Shaping a nanobody against a Calx-beta domain

The target is a Calx-beta domain-containing protein from Hyphomicrobiales, possibly a single domain of a longer chain.

Target sequence: MSRSAVFVVTLSKASTQTVTVAYTTAPGTAVAPSDFTAESGTLTFLPGQTTKQIMVPVRDTLPGTVDEEFTVVLSAPTNATLATSSAPCTIPGEDALSGPVVSINNVSVPNP

The site centers on a stretch running from the target's strand residues Thr24, Thr25 and Ala26 into a loop spanning Pro27 to Pro33. Around it lie loop residues Phe36, Ala38 and Glu39 and strand residues Ser40, Thr71, Val73 and Ser86.

Starting nanobody sequence: EVQLVESGGGLVQAGGSLRLSCVASGITISGDVMAWYRQPPGNERDWVATIGEGFTRYADSVKGRFTVSRDNAKNTLYLQMNSLEPEDTATYYCWDQEREIWGQGTLVTVSS

Computed backbone of the complex, before any changes:
């Protein structure tokens, strides 16, 4: 069974301008495509919008005893600055959990 | 015709240094998320380091001793390995996330 890690990107305040921020997955002990699907792109916050999501498909069907980790990295903001430029995601090993758990990490882009 | 080719491996005494190179052909690596992994003899592949636009990350076991870098003009990824230990003995592979390709590997042997 597959599921997605959800990363929530929040502006500290709504902007009167369009805000953009680039994002990418970055491998660590978890590697694409076996552990997650690599994703990259640009989040666009239209005036008034404060919340966007990045969805990264993850795999939790592999028999494993050890948690694995990858990161989402933010970069190249326009009309904003970054308070936090990266957030980790841990993909739990099947033996380590009673069920699948993928957590949201706090990543935000403050409005200038 | 797309490939990554590692080089620079060899036999080195503990405490020594080596610089590994990963030359890309058929693709341009500028801007790609790339990583180094290593596989010790008879063991699973371990994460070493990740590089992307404006960021690097390292496994705890190599932090402070290894440095990942990239020369976009030469289309080459590097891994500078200092203070080598016998436990660093492994075949080292480079990985490009955008293309989902691995290099063929270069063997590093660290003697005591």
């Amino acid at each position: 069974m597959s599921r997605s890690a959800v990363f929530v990107v929040t502006l500290s305040k709504a902007s009167t301008q369009t805000v953009t921020v680039a994002y990418t997955t970055a491998p660590g002990t978890a590697v694409a495509p076996s552990d997650f699907t690599a994703e990259s792109g640009t989040l666009t916050f239209l005036p008034g919008q404060t919340t966007k999501q990045i969805m990264v498909p993850v795999r939790d069907t592999l028999p494993g005893t050890v948690d694995e980790e990858f990161t989402v990295v933010l970069s190249a903001p326009t009309n904003a600055t970054l308070a936090t430029s990266s957030a980790p995601c841990t993909i739990p090993g099947e033996d380590a959990l009673s069920g699948p758990v993928v957590s949201i990490n706090n990543v935000s882009v403050p409005n200038p | 015709e797309v490939q990554l080719v590692e080089s620079g491996g060899g036999l080195v005494q503990a405490g020594g240094s080596l610089r590994l190179s990963c030359v890309a052909s058929g693709i341009t690596i500028s801007g790609d998320v790339m990583a180094w992994y290593r596989q010790p003899p008879g063991n699973e592949r371990d994460w070493v380091a990740t590089i992307g636009e404006g960021f690097t990350r390292y496994a705890d076991s190599v932090k402070g001793r290894f440095t990942v870098s990239r020369d976009n003009a030469k289309n080459t990824l590097y891994l500078q390995m200092n203070s080598l230990e016998p436990e660093d003995t492994a075949t080292y592979y480079c990985w490009d996330q955008e293309r989902e390709i691995w290099g063929q590997g270069t063997l590093v042997t660290v003697s005591s």

Residues are numbered sequentially along each chain, not by an antibody scheme. All structures and binding outcomes here come from computation, and none was measured. Each design makes one change to the baseline, the best design so far, which is initially the starting nanobody.

What does Thr50Leu do in the binder's CDR2? Computed binding falls sharply, and the complex can no longer be placed reliably. Threonine touches the target's Pro27 and hydrogen bonds to its backbone. Leucine is bulkier and has no hydroxyl, so it probably gives up that bond while crowding the loop.

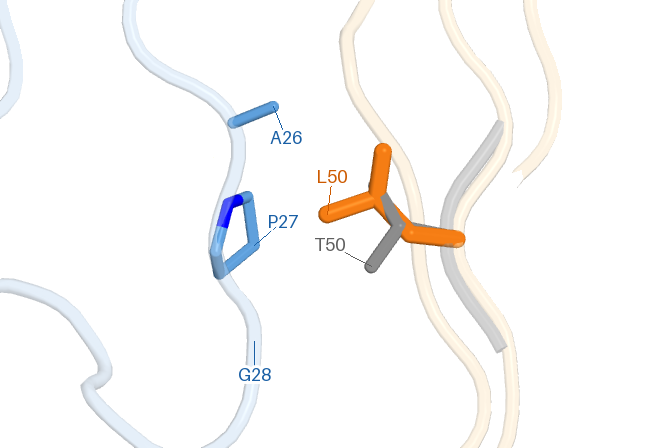
Thr50Leu laid onto the earlier pose near Ala26, Pro27 and Gly28, with the old side chain gray, the new one orange and target residues blue. These views use one predicted model apiece and draw its polar contacts as dashes; the discussion ignores those that don't recur across predictions.

How does Gln97Val fare in CDR3? It brings a large drop in computed binding and leaves the pose uncertain. Glutamine hydrogen bonds to both the backbone and side chain of the target's Thr25 and rests against Ala38. Valine's short hydrocarbon side chain can make neither bond, a likely cause of the loss.

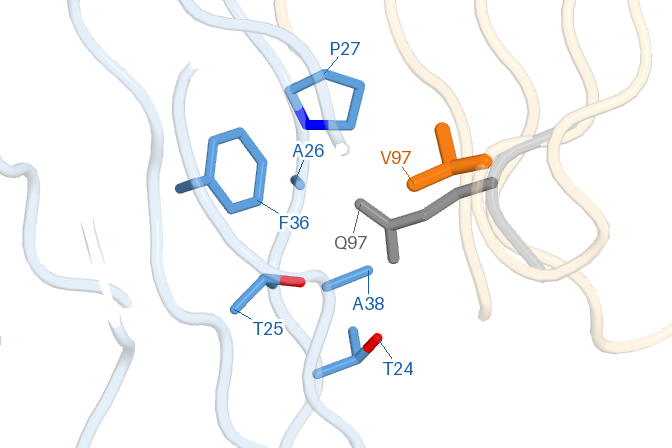
Gln97Val beside target residues including Thr25, Pro27 and Ala38.

What follows from Trp95Tyr, also in CDR3? Computed binding goes up. Tryptophan lies against the target's Val31 and Ala32, whereas tyrosine touches Pro27 and Val31 and hydrogen bonds to the Ala32 backbone. The smaller ring may fit this loop better, although the binder's Val33 loses touch with the target's Thr24. This design becomes the baseline.

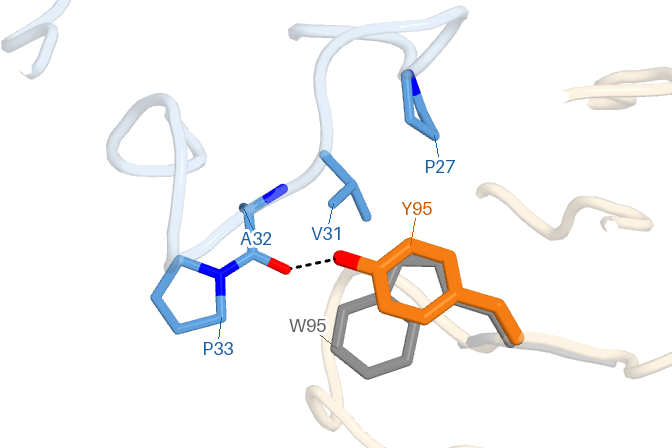
Trp95Tyr with the target's Pro27, Val31, Ala32 and Pro33.

Does Thr28Asp in the binder's CDR1 alter the picture? Computed binding stays about level. Neither threonine nor aspartate makes steady contact with the target, so the added charge presumably faces solvent. The baseline keeps threonine.

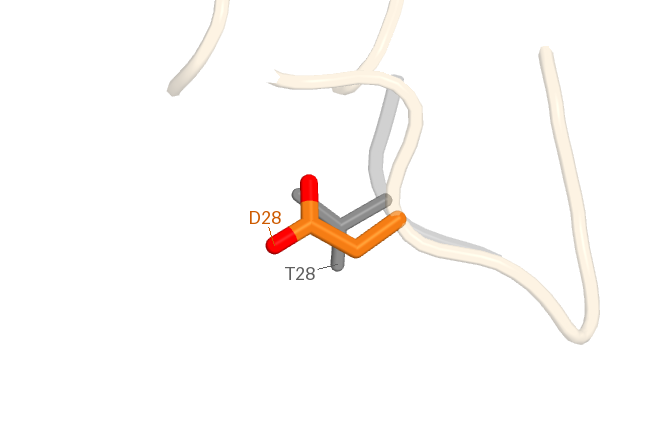
Thr28Asp, with no target residue near enough to draw.

What happens with Tyr95Phe? Computed binding hardly moves. Phenylalanine keeps the contacts with the target's Pro27 and Val31 but lacks the hydroxyl that bonds to Ala32. This suggests that tyrosine's advantage over tryptophan comes mainly from the fit of its ring, with the hydrogen bond adding little. Tyrosine stays.

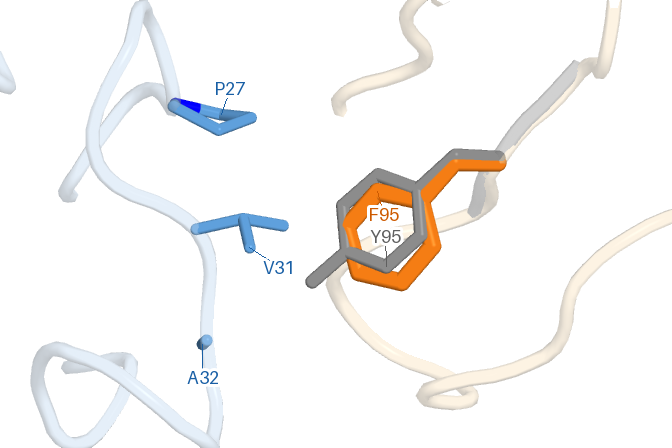
Tyr95Phe next to the target's Pro27, Val31 and Ala32.

Where does Val33Ile in CDR1 lead? Computed binding goes down, so valine remains. Both side chains touch the target's Ala26 and Pro27, and the contacts therefore do not explain the decline. Isoleucine's extra carbon may be too much for a close fit.

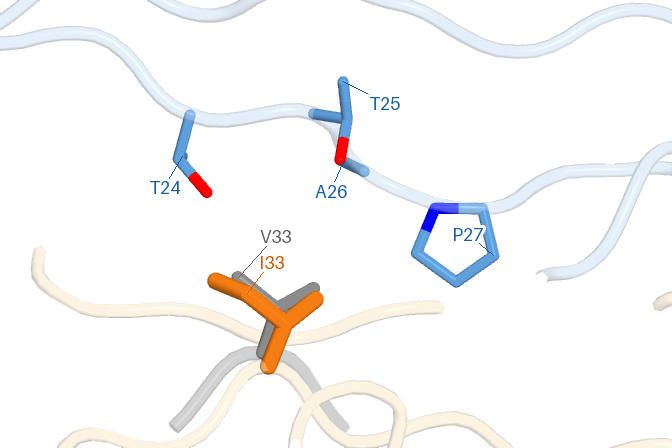
Val33Ile alongside the target's Thr24 through Pro27.

What is the effect of Tyr95Ile? Computed binding drops steeply, with no dependable pose. Isoleucine is hydrophobic, but its branched shape probably cannot cover the target's Pro27 and Val31 as a flat ring does. Hydrophobicity alone appears insufficient here.

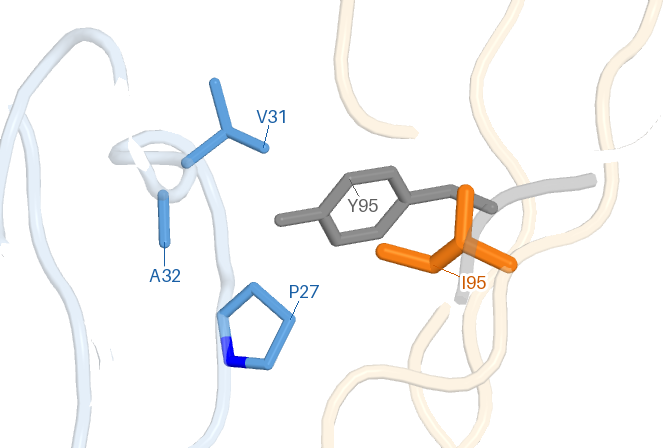
Tyr95Ile near the target's Pro27, Val31 and Ala32.

How does Phe55Tyr in CDR2 compare? Computed binding is essentially unchanged. Phenylalanine sits against the target's Thr24, Ala26 and Val73. Tyrosine keeps the latter two, trades Thr24 for Thr71 and Ser86, and hydrogen bonds to Thr71, while the binder's Arg57 loses its own contact with Thr71. The gains and losses seem to cancel, and phenylalanine stays.

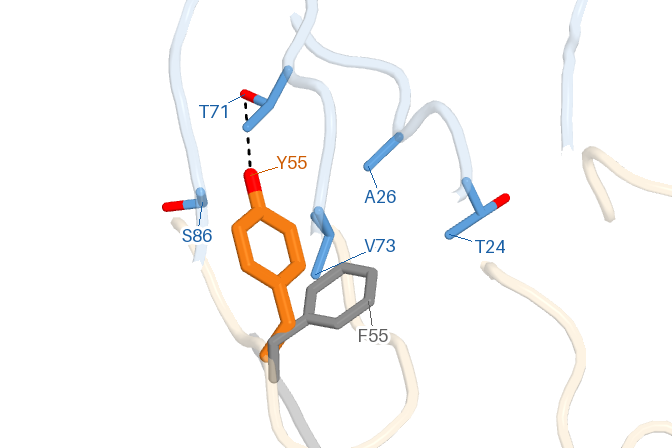
Phe55Tyr among the target's Thr24, Ala26, Thr71, Val73 and Ser86.

What comes of Tyr95Lys? The result is a large fall in computed binding and an unsettled pose. Lysine replaces the ring lying against the target's Pro27 and Val31 with a flexible, positively charged chain. Burying that charge beside nonpolar residues is likely to be costly.

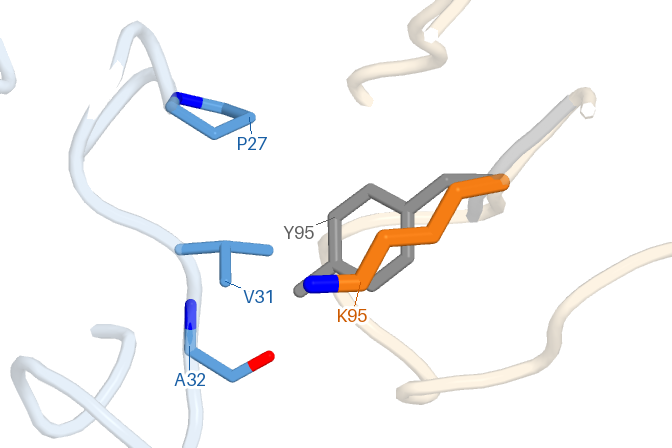
Tyr95Lys laid onto the earlier pose by the target's Pro27, Val31 and Ala32.

And what of Phe55Ser? Computed binding goes far down, and no trustworthy pose emerges. Serine is too small to span the target's Thr24, Ala26 and Val73. Since tyrosine is tolerated here, the trouble is probably the missing ring more than the added hydroxyl.

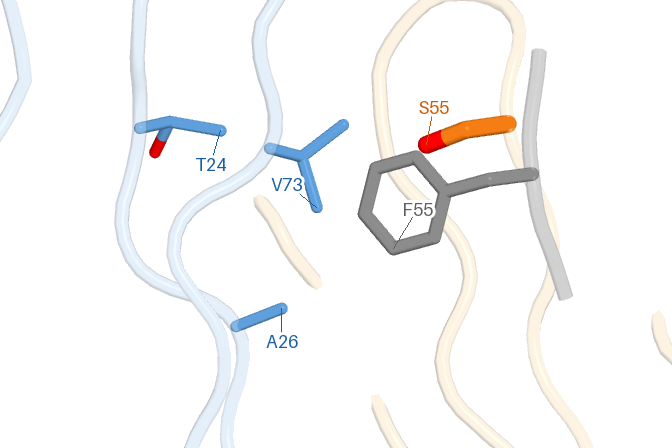
Phe55Ser facing the target's Thr24, Ala26 and Val73.

How does the design respond to Tyr95Asn? Computed binding declines sharply, leaving the binder's placement in doubt. Asparagine can form hydrogen bonds, but it is short and offers little nonpolar surface to the target's Pro27 and Val31. As with lysine and isoleucine, losing the ring seems to matter most.

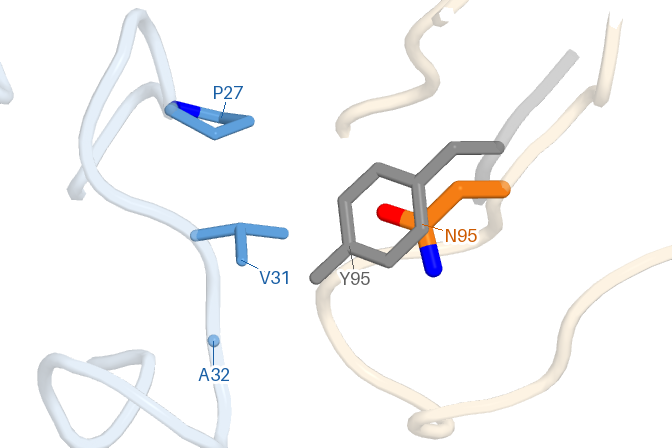
Tyr95Asn close to the target's Pro27, Val31 and Ala32.

What does Tyr95Asp bring? Computed binding plunges, again without a reliable pose. Aspartate removes the ring from the target's Pro27 and Val31 and cannot ordinarily donate a hydrogen bond to the Ala32 backbone. Neutral asparagine also fares badly, so charge is unlikely to be the whole explanation.

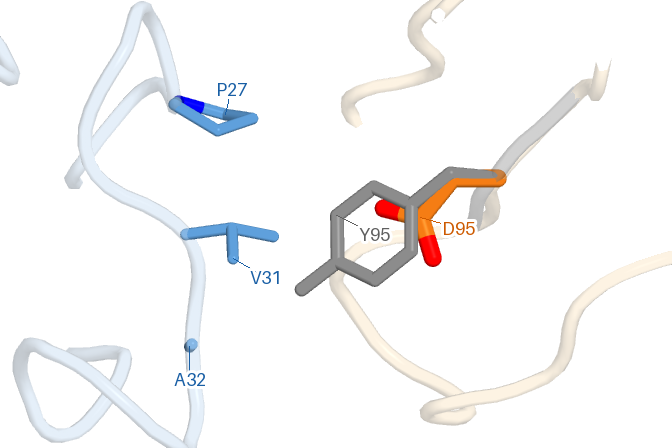
Tyr95Asp laid onto the earlier pose by the target's Pro27, Val31 and Ala32.

What difference does Glu98Phe make in CDR3? Computed binding rises. Glutamate only grazes the target's Thr24, while phenylalanine settles against Ala38, Glu39 and Ser40. The ring probably helps by covering more surface, and removing a negative charge near the target's Glu39 may contribute. Although the binder's Val33 loses contact with Pro27, this design becomes the baseline, carrying Tyr95 and Phe98.

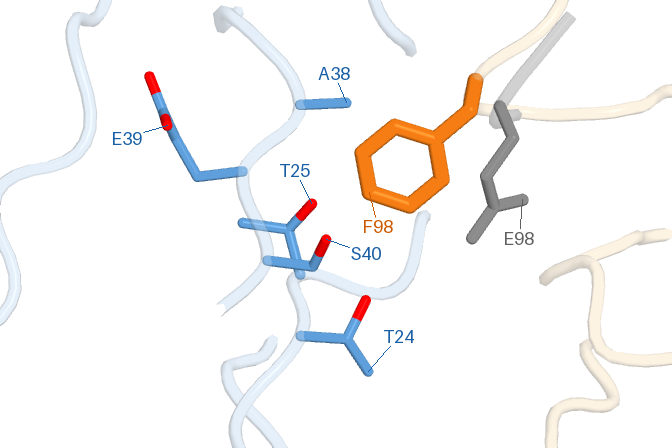
Glu98Phe with the target's Thr24, Thr25, Ala38, Glu39 and Ser40.

How does Thr50Asp turn out? Computed binding goes down heavily, and the pose becomes uncertain. The backbone of the target's Pro27 offers a carbonyl, which needs a hydrogen bond donor such as threonine's hydroxyl. Charged aspartate, like leucine, supplies none from its side chain, which could account for both results.

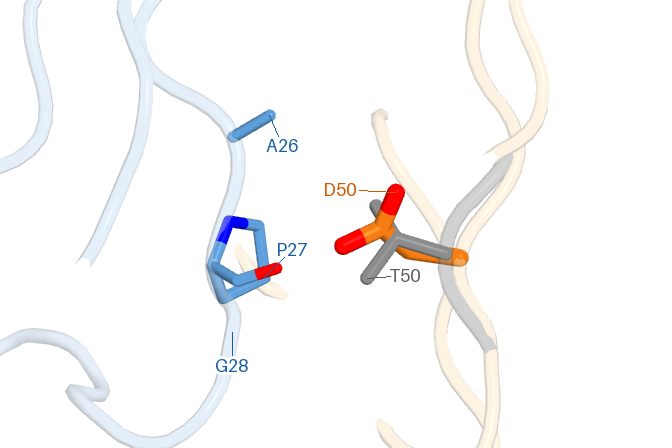
Thr50Asp laid onto the earlier pose near the target's Ala26, Pro27 and Gly28.

What is the outcome of Ala35Ser in CDR1? Computed binding decreases, and alanine is kept. Each residue only brushes the target's Pro27, so the contacts offer no clear reason. A hydroxyl may be poorly accommodated in this spot.

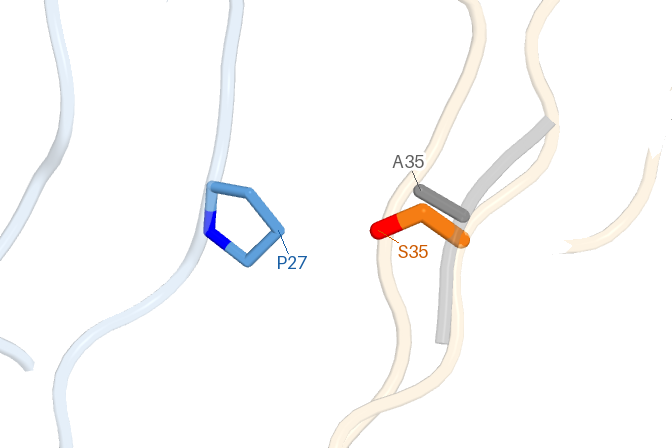
Ala35Ser beside the target's Pro27.

What happens under Gln97Leu? Computed binding suffers a large drop, with no pose that can be trusted. In this baseline, glutamine touches the target's Thr25, Pro27 and Ala38 and keeps its hydrogen bonds to Thr25. Leucine is closer to glutamine's size than valine is, yet also fares badly, which points to the polar amide as the missing feature.

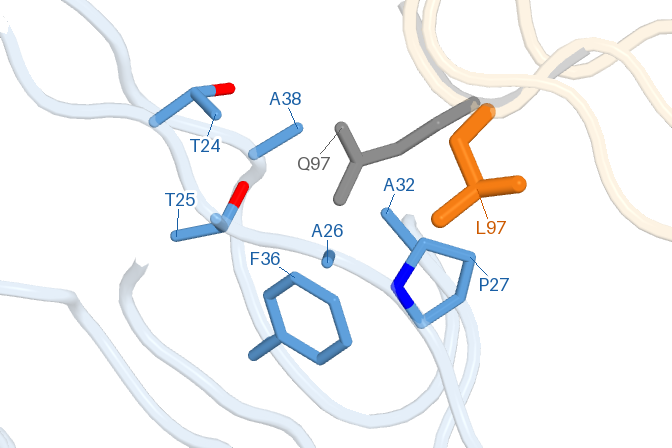
Gln97Leu laid onto the earlier pose near target residues including Thr25, Pro27 and Ala38.

How does Arg57Phe play out in CDR2? Computed binding goes up. In the starting design, arginine forms a salt bridge with the target's Glu69 and a hydrogen bond to Thr71, but in this baseline it merely rests against Thr71. Phenylalanine keeps that contact and adds Ala26 and Val73, apparently joining the binder's Phe55 in covering a largely nonpolar patch. The baseline now carries Tyr95, Phe98 and Phe57.

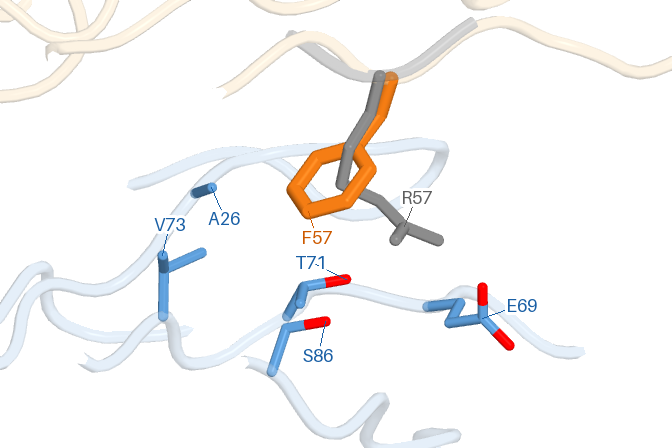
Arg57Phe with the target's Ala26, Glu69, Thr71, Val73 and Ser86.

What does Tyr95His do? Computed binding falls a long way, and the complex lacks a dependable arrangement. Tyrosine here lies against the target's Pro27 and bonds to the Ala32 backbone. Histidine is aromatic, but smaller and more polar than tyrosine, phenylalanine or tryptophan, so the position seems to need a larger, more hydrophobic ring.

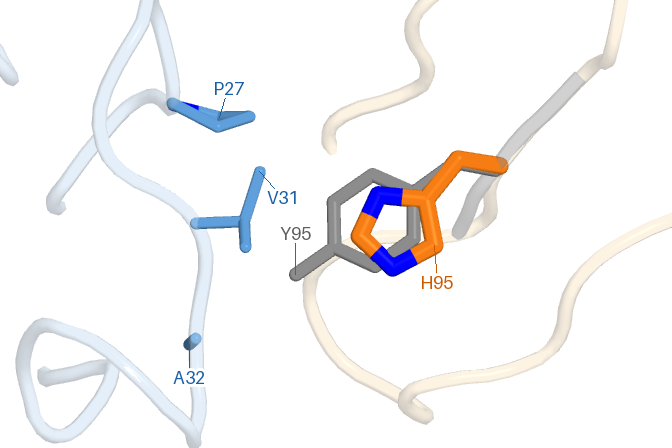
Tyr95His laid onto the earlier pose by the target's Pro27, Val31 and Ala32.

What results from Gln97Tyr? Computed binding is much lower, and the pose is unreliable. Tyrosine can hydrogen bond, but its long, rigid ring probably cannot reproduce the way glutamine's amide meets the target's Thr25. Together with valine and leucine, it suggests that both polarity and geometry matter here.

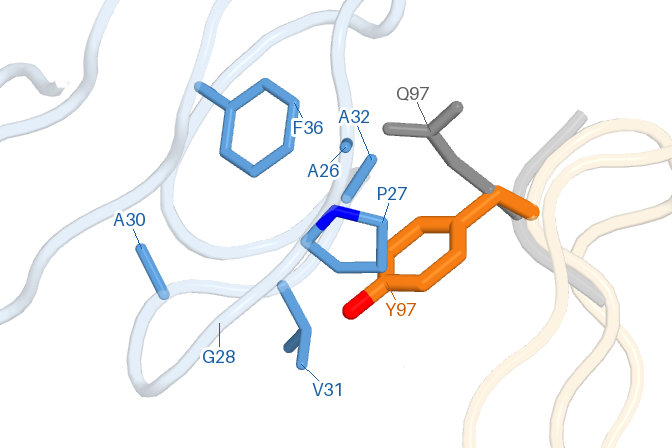
Gln97Tyr near target residues including Pro27, Val31, Ala32 and Phe36.

The best design overall combines Trp95Tyr, Glu98Phe and Arg57Phe. Its computed binding is far above that of the starting nanobody, and its interface is predicted with confidence.

Final nanobody sequence: EVQLVESGGGLVQAGGSLRLSCVASGITISGDVMAWYRQPPGNERDWVATIGEGFTFYADSVKGRFTVSRDNAKNTLYLQMNSLEPEDTATYYCYDQFREIWGQGTLVTVSS

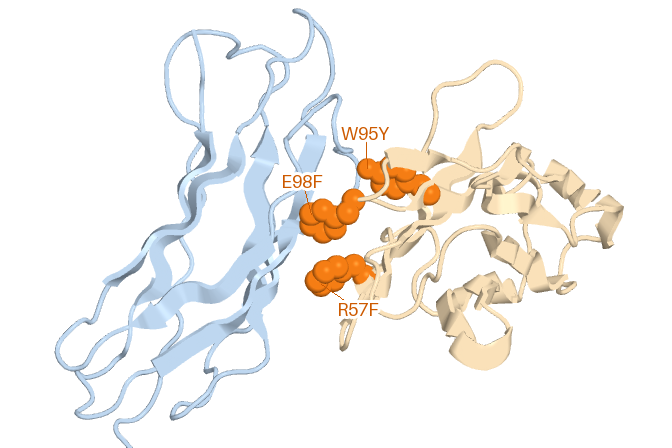
The whole final complex, with the target pale blue, the binder pale orange and side chains that differ from the start as orange spheres.

For this target, the predictions favor precise polar contacts surrounded by aromatic rings. They favor the binder's Thr50, bonded to the backbone of the target's Pro27, and Gln97, bonded to Thr25. Binder position 95 does best with tyrosine or phenylalanine against the Pro27 loop. Phenylalanine or tyrosine at 55 and phenylalanine at 57 cover the target's Ala26 and Val73, while phenylalanine at 98 reaches Ala38 through Ser40.

The binder's Tyr37, Trp47, Glu100 and Trp102 also meet the target loop between Gly28 and Pro33, with Tyr37 bonding to the Gly28 backbone, though their importance is untested. The predictions argue against replacing the binder's Thr50 or Gln97, putting aliphatic, charged or smaller polar side chains at 95, or shrinking 55 to serine. They also prefer the compact, nonpolar Val33 and Ala35 to isoleucine and serine, respectively.